Researcher: What surface does the binder cover on this target, a DUF4913 domain-containing protein from Micrococcales?

The target sequence is MTDSFDFDSPEFEGEEQPTQEAPTQEAPTLFYGTVDEFVREHLRFKYRRTVGRPGRADLRWKAAWWESEEAISRLESIWRTWENARQDPIGLSDWWINHCDRQMAVLLSSTGPFAQSDDENKPGDPLPYAPPPAHFFEPERPA

The starting 69-residue minibinder is MTEEQQVFSAVRSAFQRIFFAGKRAEAAGEDVPEEVRRAARAFIASVDDLTYFTEEEKESMRRFLRPFT

Here is the predicted structure of the unmutated complex.
Amino acid sequence: MTDSFDFDSPEFEGEEQPTQEAPTQEAPTLFYGTVDEFVREHLRFKYRRTVGRPGRADLRWKAAWWESEEAISRLESIWRTWENARQDPIGLSDWWINHCDRQMAVLLSSTGPFAQSDDENKPGDPLPYAPPPAHFFEPERPA
Amino acid sequence: MTEEQQVFSAVRSAFQRIFFAGKRAEAAGEDVPEEVRRAARAFIASVDDLTYFTEEEKESMRRFLRPFT
Repeated sequence: MTDSFDFDSPEFEGEEQPTQEAPTQEAPTLFYGTVDEFVREHLRFKYRRTVGRPGRADLRWKAAWWESEEAISRLESIWRTWENARQDPIGLSDWWINHCDRQMAVLLSSTGPFAQSDDENKPGDPLPYAPPPAHFFEPERPA
Repeated sequence: MTEEQQVFSAVRSAFQRIFFAGKRAEAAGEDVPEEVRRAARAFIASVDDLTYFTEEEKESMRRFLRPFT
């Protein structure tokens, strides 16, 4: 036990990922419990792009997107604005134009957070996906 | 917050701090700082003592931090 790590120790200060917003009074019930669930079950199917070697637009994406702090933050924003938008009859159009498209343009850019990724898919496939380690994202709604 | 939830939160916070410190060094093209390497080794050594995690989950955490040791 001489080298035991104290999980409660502040000995190493890193940036915690992602900040869970405390619910304000009357916060809407979230459809997805984490940004990972949103990416895995929703976004990767709704925003299909051919990435990697075969794409003419040289789009880049990483299946293990959660390895990028920038990507986590941007995807959290896409997810939470989607959660808000789904409750309004015209909210999803605004979400596409003002949130999803703008964030995804940065994420897929050959100069963006996934510029060094060699991950690829085939035309028509969902975005590549690999799960994070268990418990990597804290659930934001009860199971 | 249950004891289980407290453990998950503490382990997650510690894991992420080490993991992203390692990833930042990689992104900068720099050697991983020695303090990060020590934290990664200490975390890996402590994993066996964790309650509430399966052996697969423990090995997954070891695997992701091993490059930074």

Modeller: It covers an acidic helical patch, a loop rich in prolines and aromatic rings, and parts of the target's N-terminal stretch. The structures and binding effects here, however plausible, are computed rather than measured.

Researcher: How is binding affected by the binder mutation Lys23Tyr?

Modeller: Very negatively, the predictions say. On helix 1, Lys23 lies against target Glu67 and forms a salt bridge with it, despite the like charge of target Lys62 nearby. Tyrosine cannot supply that charge pairing, and no reliable bound arrangement emerges.

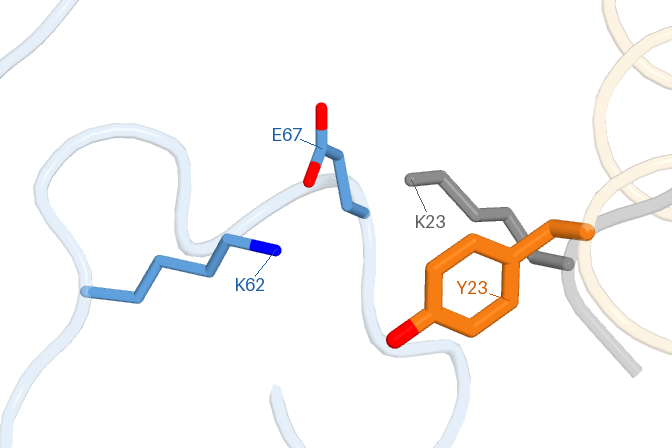
Lys23Tyr is shown with the old side chain gray, the new one orange, and target Lys62 and Glu67 blue. Throughout, dashed lines are the polar contacts of just the one model drawn; the description keeps to bonds found in a majority of the models.

Researcher: What's the binding outcome of Gln16Leu?

Modeller: A predicted reduction. Gln16, on helix 1, touches target Phe136 and hydrogen-bonds to its backbone. Leucine keeps the contact but cannot make the bond. The binder also shifts, and its Arg12 loses target Phe137.

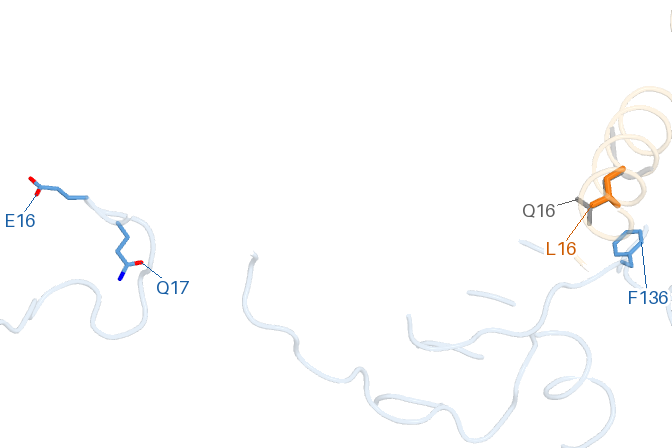
Gln16Leu is shown with target Glu16, Gln17 and Phe136.

Researcher: With Glu35Tyr, Ala42Pro, Ala45Gly and Glu57Asp together, would the complex be more or less stable?

Modeller: Less stable, as modelled. Pro42 gains contact with target Phe5, Asp57 keeps target Ala134, and positions 35 and 45 still make little or no contact. Proline and glycine may destabilize helix 2, though no mutation is isolated.

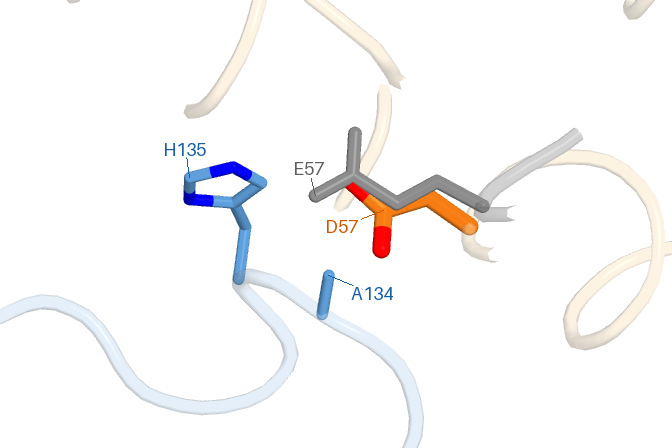
Glu57Asp is shown with target Ala134 and His135.

Researcher: What does Ala14Leu do to affinity?

Modeller: Nothing discernible in the prediction. The helix 1 alanine only grazes target Phe7, and leucine finds no lasting partner as the binder shifts. The starting design remains the current lead.

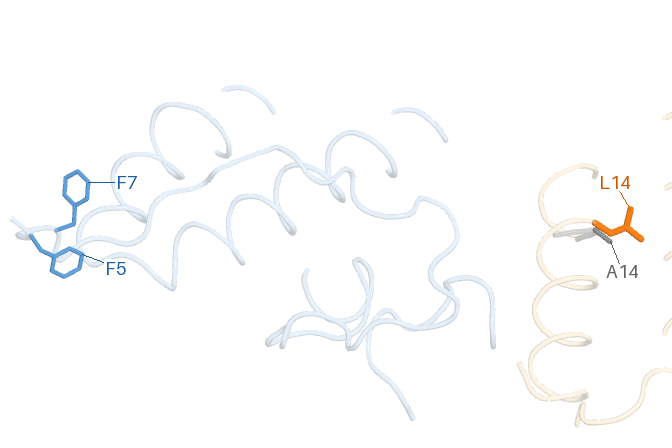
Ala14Leu is shown with target Phe5 and Phe7.

Researcher: What would you expect from Met61Leu?

Modeller: Expect stronger binding, probably. Met61, on helix 3, has no stable target contact, while leucine brushes target Pro133 and the binder repositions. So light a contact explains little, though leucine might seat the helix better. This becomes the current lead.

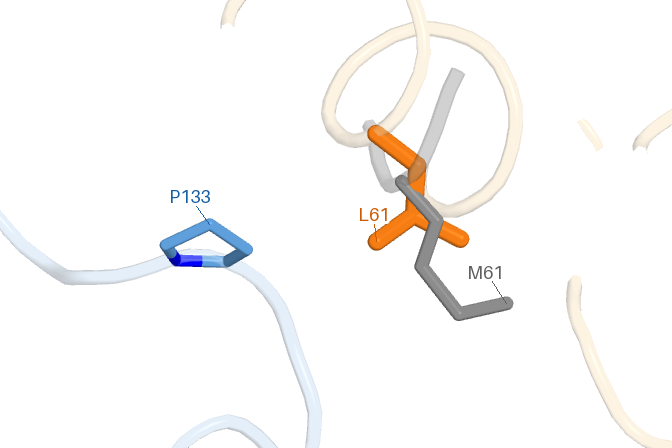
Met61Leu is shown with target Pro133.

Researcher: Does Phe19Met undermine what the current lead does well?

Modeller: No, its predicted binding keeps pace. Phe19, on helix 1, rests against target Trp66 and Glu67. Methionine, also hydrophobic, keeps both and reaches target Phe136 in a shifted pose. It is not carried forward.

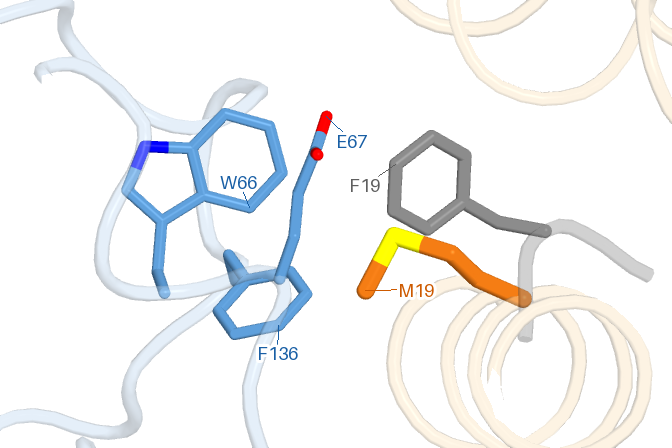
Phe19Met is shown with target Trp66, Glu67 and Phe136.

Researcher: How is binding affected by Gln16Leu now that Leu61 is present?

Modeller: Very negatively, by prediction. Leucine again touches target Phe136 without bonding to its backbone. The binder moves and its Arg12 picks up a bond to that backbone, apparently without compensating.

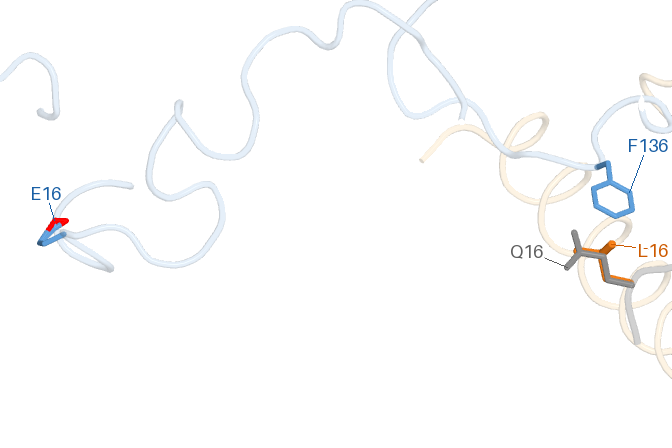
Gln16Leu is shown with target Glu16 and Phe136.

Researcher: What's the outcome of Arg24Lys?

Modeller: A computed improvement. This helix 1 position trades a salt bridge with target Glu69 for packing and a salt bridge with target Glu15, as the pose changes. The new pairing may suit the shorter side chain. Lys24 joins Leu61 in the current lead.

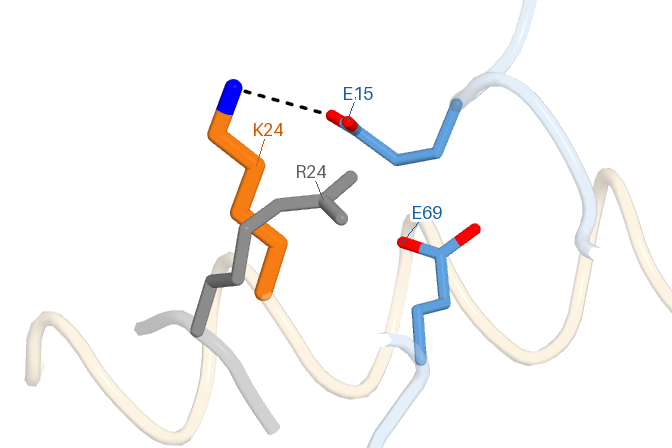
Arg24Lys is shown with target Glu15 and Glu69.

Researcher: Would Lys23Arg make the complex more or less stable?

Modeller: Far less stable, as predicted here. Arginine keeps the salt bridge to target Glu67 and remains near target Lys62, but no longer nestles against the glutamate. Together with the tyrosine result, this suggests that lysine's shape matters as well as its charge.

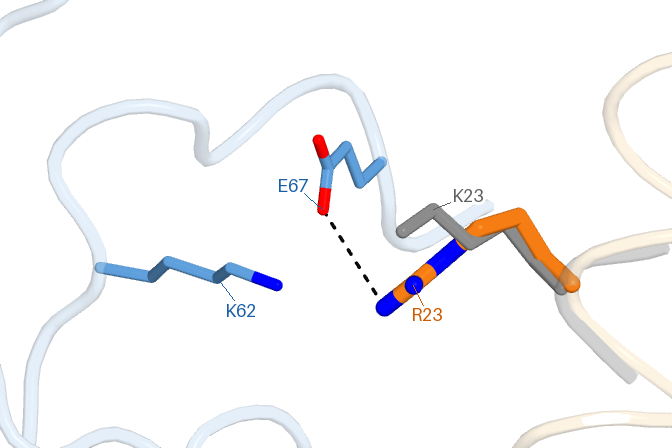
Lys23Arg is shown with target Lys62 and Glu67.

Researcher: Evaluate the combined effect of Ala10Asp, Val11Phe, Phe19Ile and Leu50Ala.

Modeller: Predicted affinity decreases sharply. The binder shifts, and its positions 10, 11, 43 and 50 all lose target Phe7. Ile19 keeps target Glu67 but loses Trp66 and Phe136, while binder Ser60 loses its bond to target Ala134. Reduced hydrophobic packing is a plausible cause, but no single mutation can be blamed.

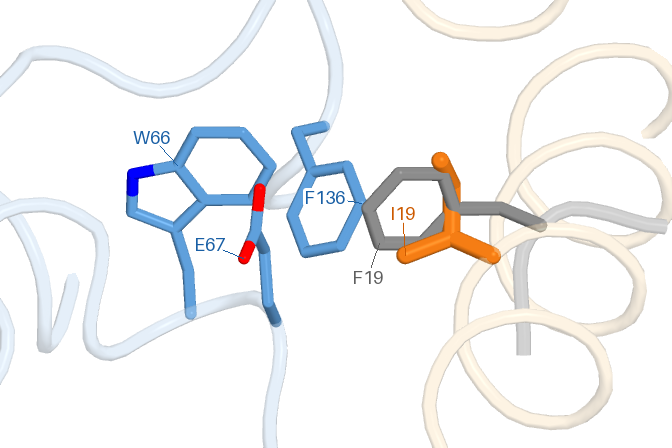
Phe19Ile is shown with target Trp66, Glu67 and Phe136.

Researcher: What would you expect from Phe8Tyr?

Modeller: Expect weaker binding, likely. Either ring on helix 1 meets target His135. With the added hydroxyl, however, binder Glu57 loses its hydrogen bond and packing with that histidine, and binder Phe19 loses target Phe136, so the cost may be indirect.

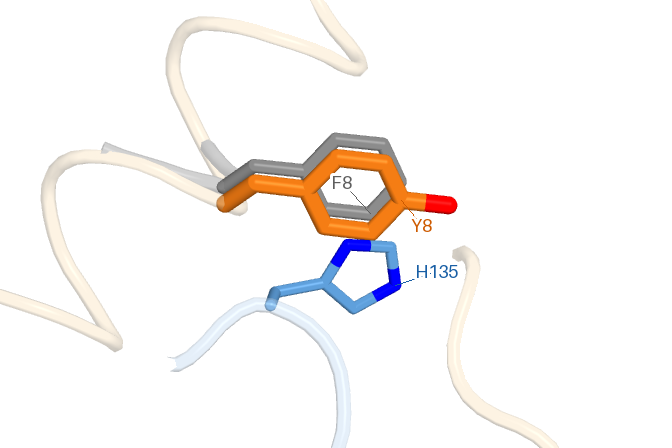
Phe8Tyr is shown with target His135.

Researcher: Does Phe20Ile undermine the current lead?

Modeller: Yes, severely, in the prediction. From helix 1, Phe20 contacts target Glu15, Pro18, Glu67, Glu69, Ile72 and Phe136. Isoleucine yields no dependable pose, perhaps because a branched chain cannot cover what the broad ring does.

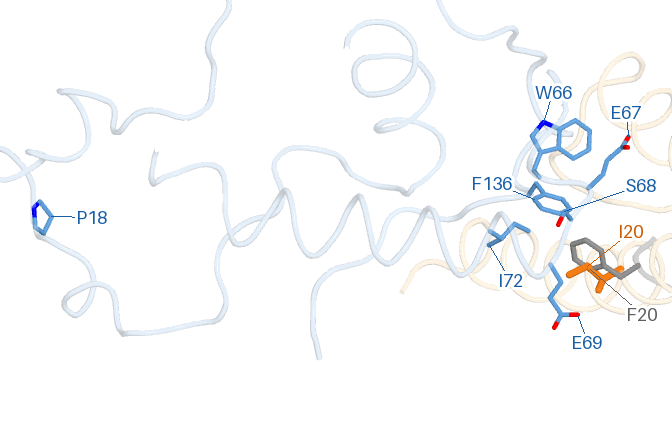
Phe20Ile is shown with target residues including Glu67, Glu69, Ile72 and Phe136.

Researcher: How is binding affected by a round combining Phe8Tyr, Lys24Arg, Phe53Tyr and Phe64Ala?

Modeller: Positively, as computed. Tyr8 and the loop residue Tyr53 both keep target His135, and Arg24 regains its salt bridge to target Glu69. On helix 3, Ala64 keeps target Pro133 but gives up Trp66. The binder shifts, its Phe43 leaving target Phe7 and its Glu57 no longer resting against target His135.

These contacts don't explain the gain. Phe8Tyr alone was unfavorable and lysine previously beat arginine at 24, so context seems to matter. All four mutations enter the current lead.

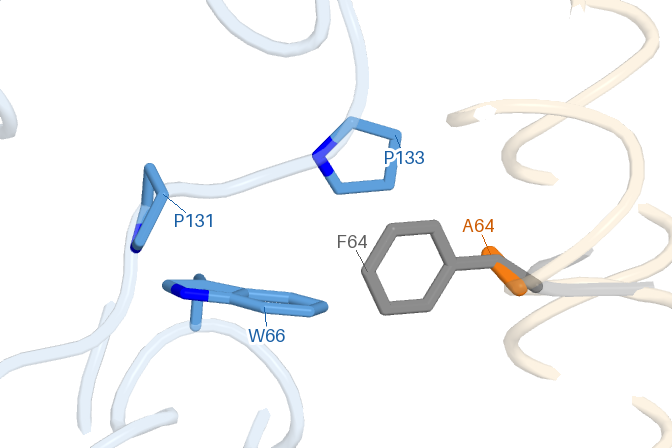
Phe64Ala is shown with target Trp66, Pro131 and Pro133.

Researcher: What's the binding outcome of Gln16Val?

Modeller: No meaningful shift is predicted, so glutamine stays. Valine touches target Phe136 and lacks the backbone bond, just as leucine did. Losing that bond therefore cannot fully explain leucine's penalty; side-chain shape or the changed background may matter.

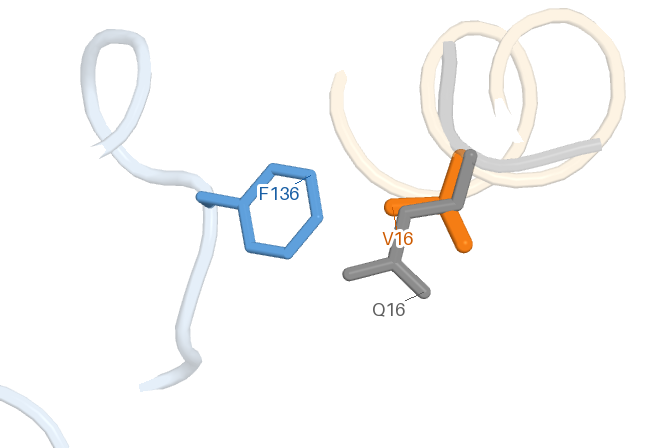
Gln16Val is shown with target Phe136.

Researcher: Would Tyr8Phe, Ser13Asp, Gln16Arg and Ser60Asp make the complex more or less stable?

Modeller: About equally stable, as modelled. Phe8 keeps target His135, Asp13 makes no lasting contact, and Arg16 preserves both packing and the backbone bond at target Phe136. Asp60 loses serine's contacts with target Pro133 and Ala134, and binder Phe19 loses target Phe136. The effects could be small or could cancel. None is kept.

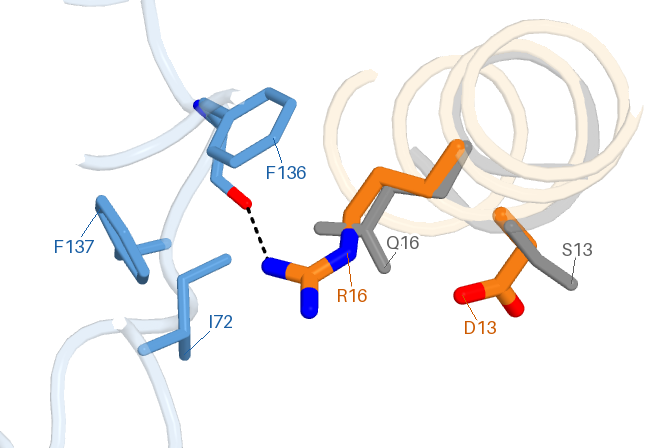
Gln16Arg and Ser13Asp are shown with target Ile72, Phe136 and Phe137.

Researcher: Evaluate the effect of Ser60Trp on affinity.

Modeller: Computed affinity decreases greatly. Ser60, on helix 3, sits against target Pro133 and hydrogen-bonds to the backbone of target Ala134. Tryptophan keeps the proline and reaches target Trp66, but loses the bond. The Asp60 combination lost it too without an overall penalty, so bulk may be the larger problem.

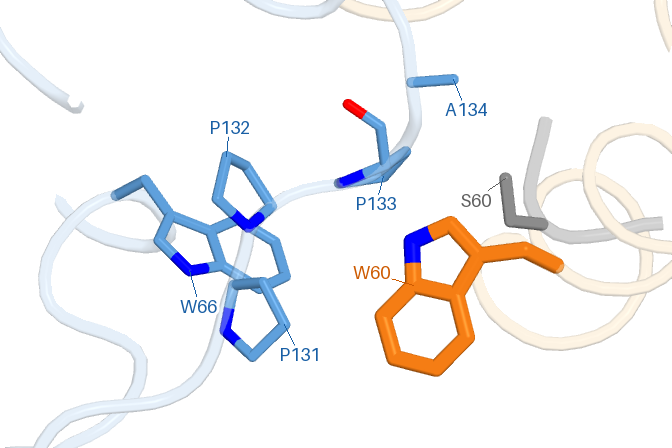
Ser60Trp is shown with target residues including Trp66, Pro133 and Ala134.

Researcher: What would you expect from Phe20Asn?

Modeller: Expect much weaker binding. In the current lead, the ring lies against target Glu67, Glu69 and Phe136. Small, polar asparagine gives no trustworthy pose. Since hydrophobic isoleucine also fares badly, the ring's size and shape probably matter.

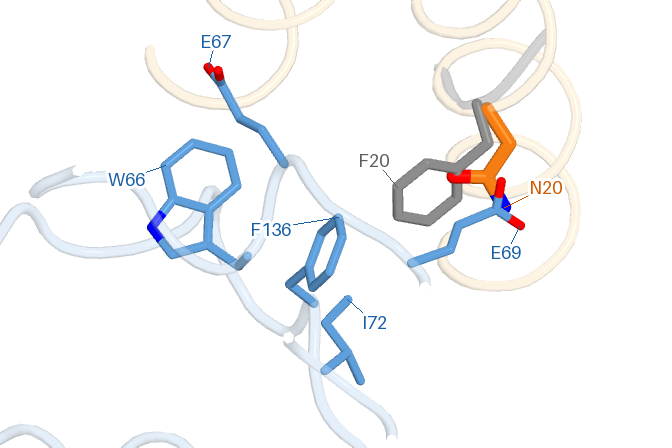
Phe20Asn is laid onto the earlier design's pose, with target Trp66, Glu67, Glu69, Ile72 and Phe136.

Researcher: Which design is best overall?

Modeller: The one carrying Phe8Tyr, Phe53Tyr, Met61Leu and Phe64Ala, with position 24 back to arginine. It is predicted to bind far better than the start, with a confidently modelled interface.

Its sequence is MTEEQQVYSAVRSAFQRIFFAGKRAEAAGEDVPEEVRRAARAFIASVDDLTYYTEEEKESLRRALRPFT

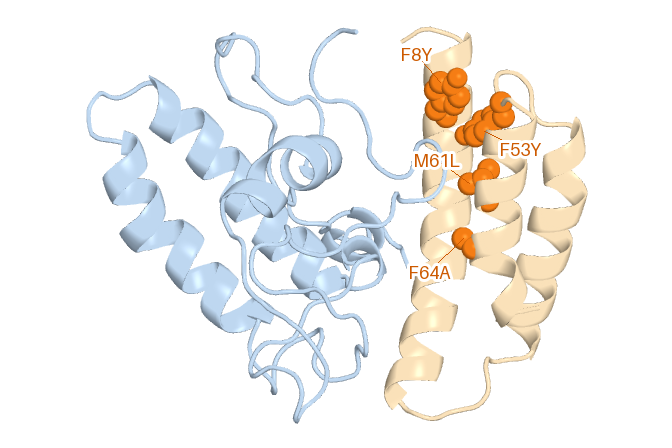
The final complex shows the target pale blue, the binder pale orange, and side chains that differ from the start as orange spheres.

Researcher: What does this target want from a binder?

Modeller: The predictions favor a helix 1 that spans the acidic patch and the aromatic loop. On the binder, that means Phe20's ring, lysine specifically at 23 for target Glu67, and a positive residue at 24 to pair with a glutamate. Binder Arg12 and Phe15 cover target Phe136, position 19 takes phenylalanine or methionine, and position 16 takes glutamine or, in the later background, valine. Aromatic rings at binder positions 8 and 53 meet target His135.

On helix 3, the predictions favor Leu61 and a small serine at 60, with Ala64 supported only in combination. They argue against leucine at 16, tryptophan at 60 and replacing Phe20 or Lys23, and more tentatively against putting proline and glycine into helix 2 or removing several hydrophobic contacts at once.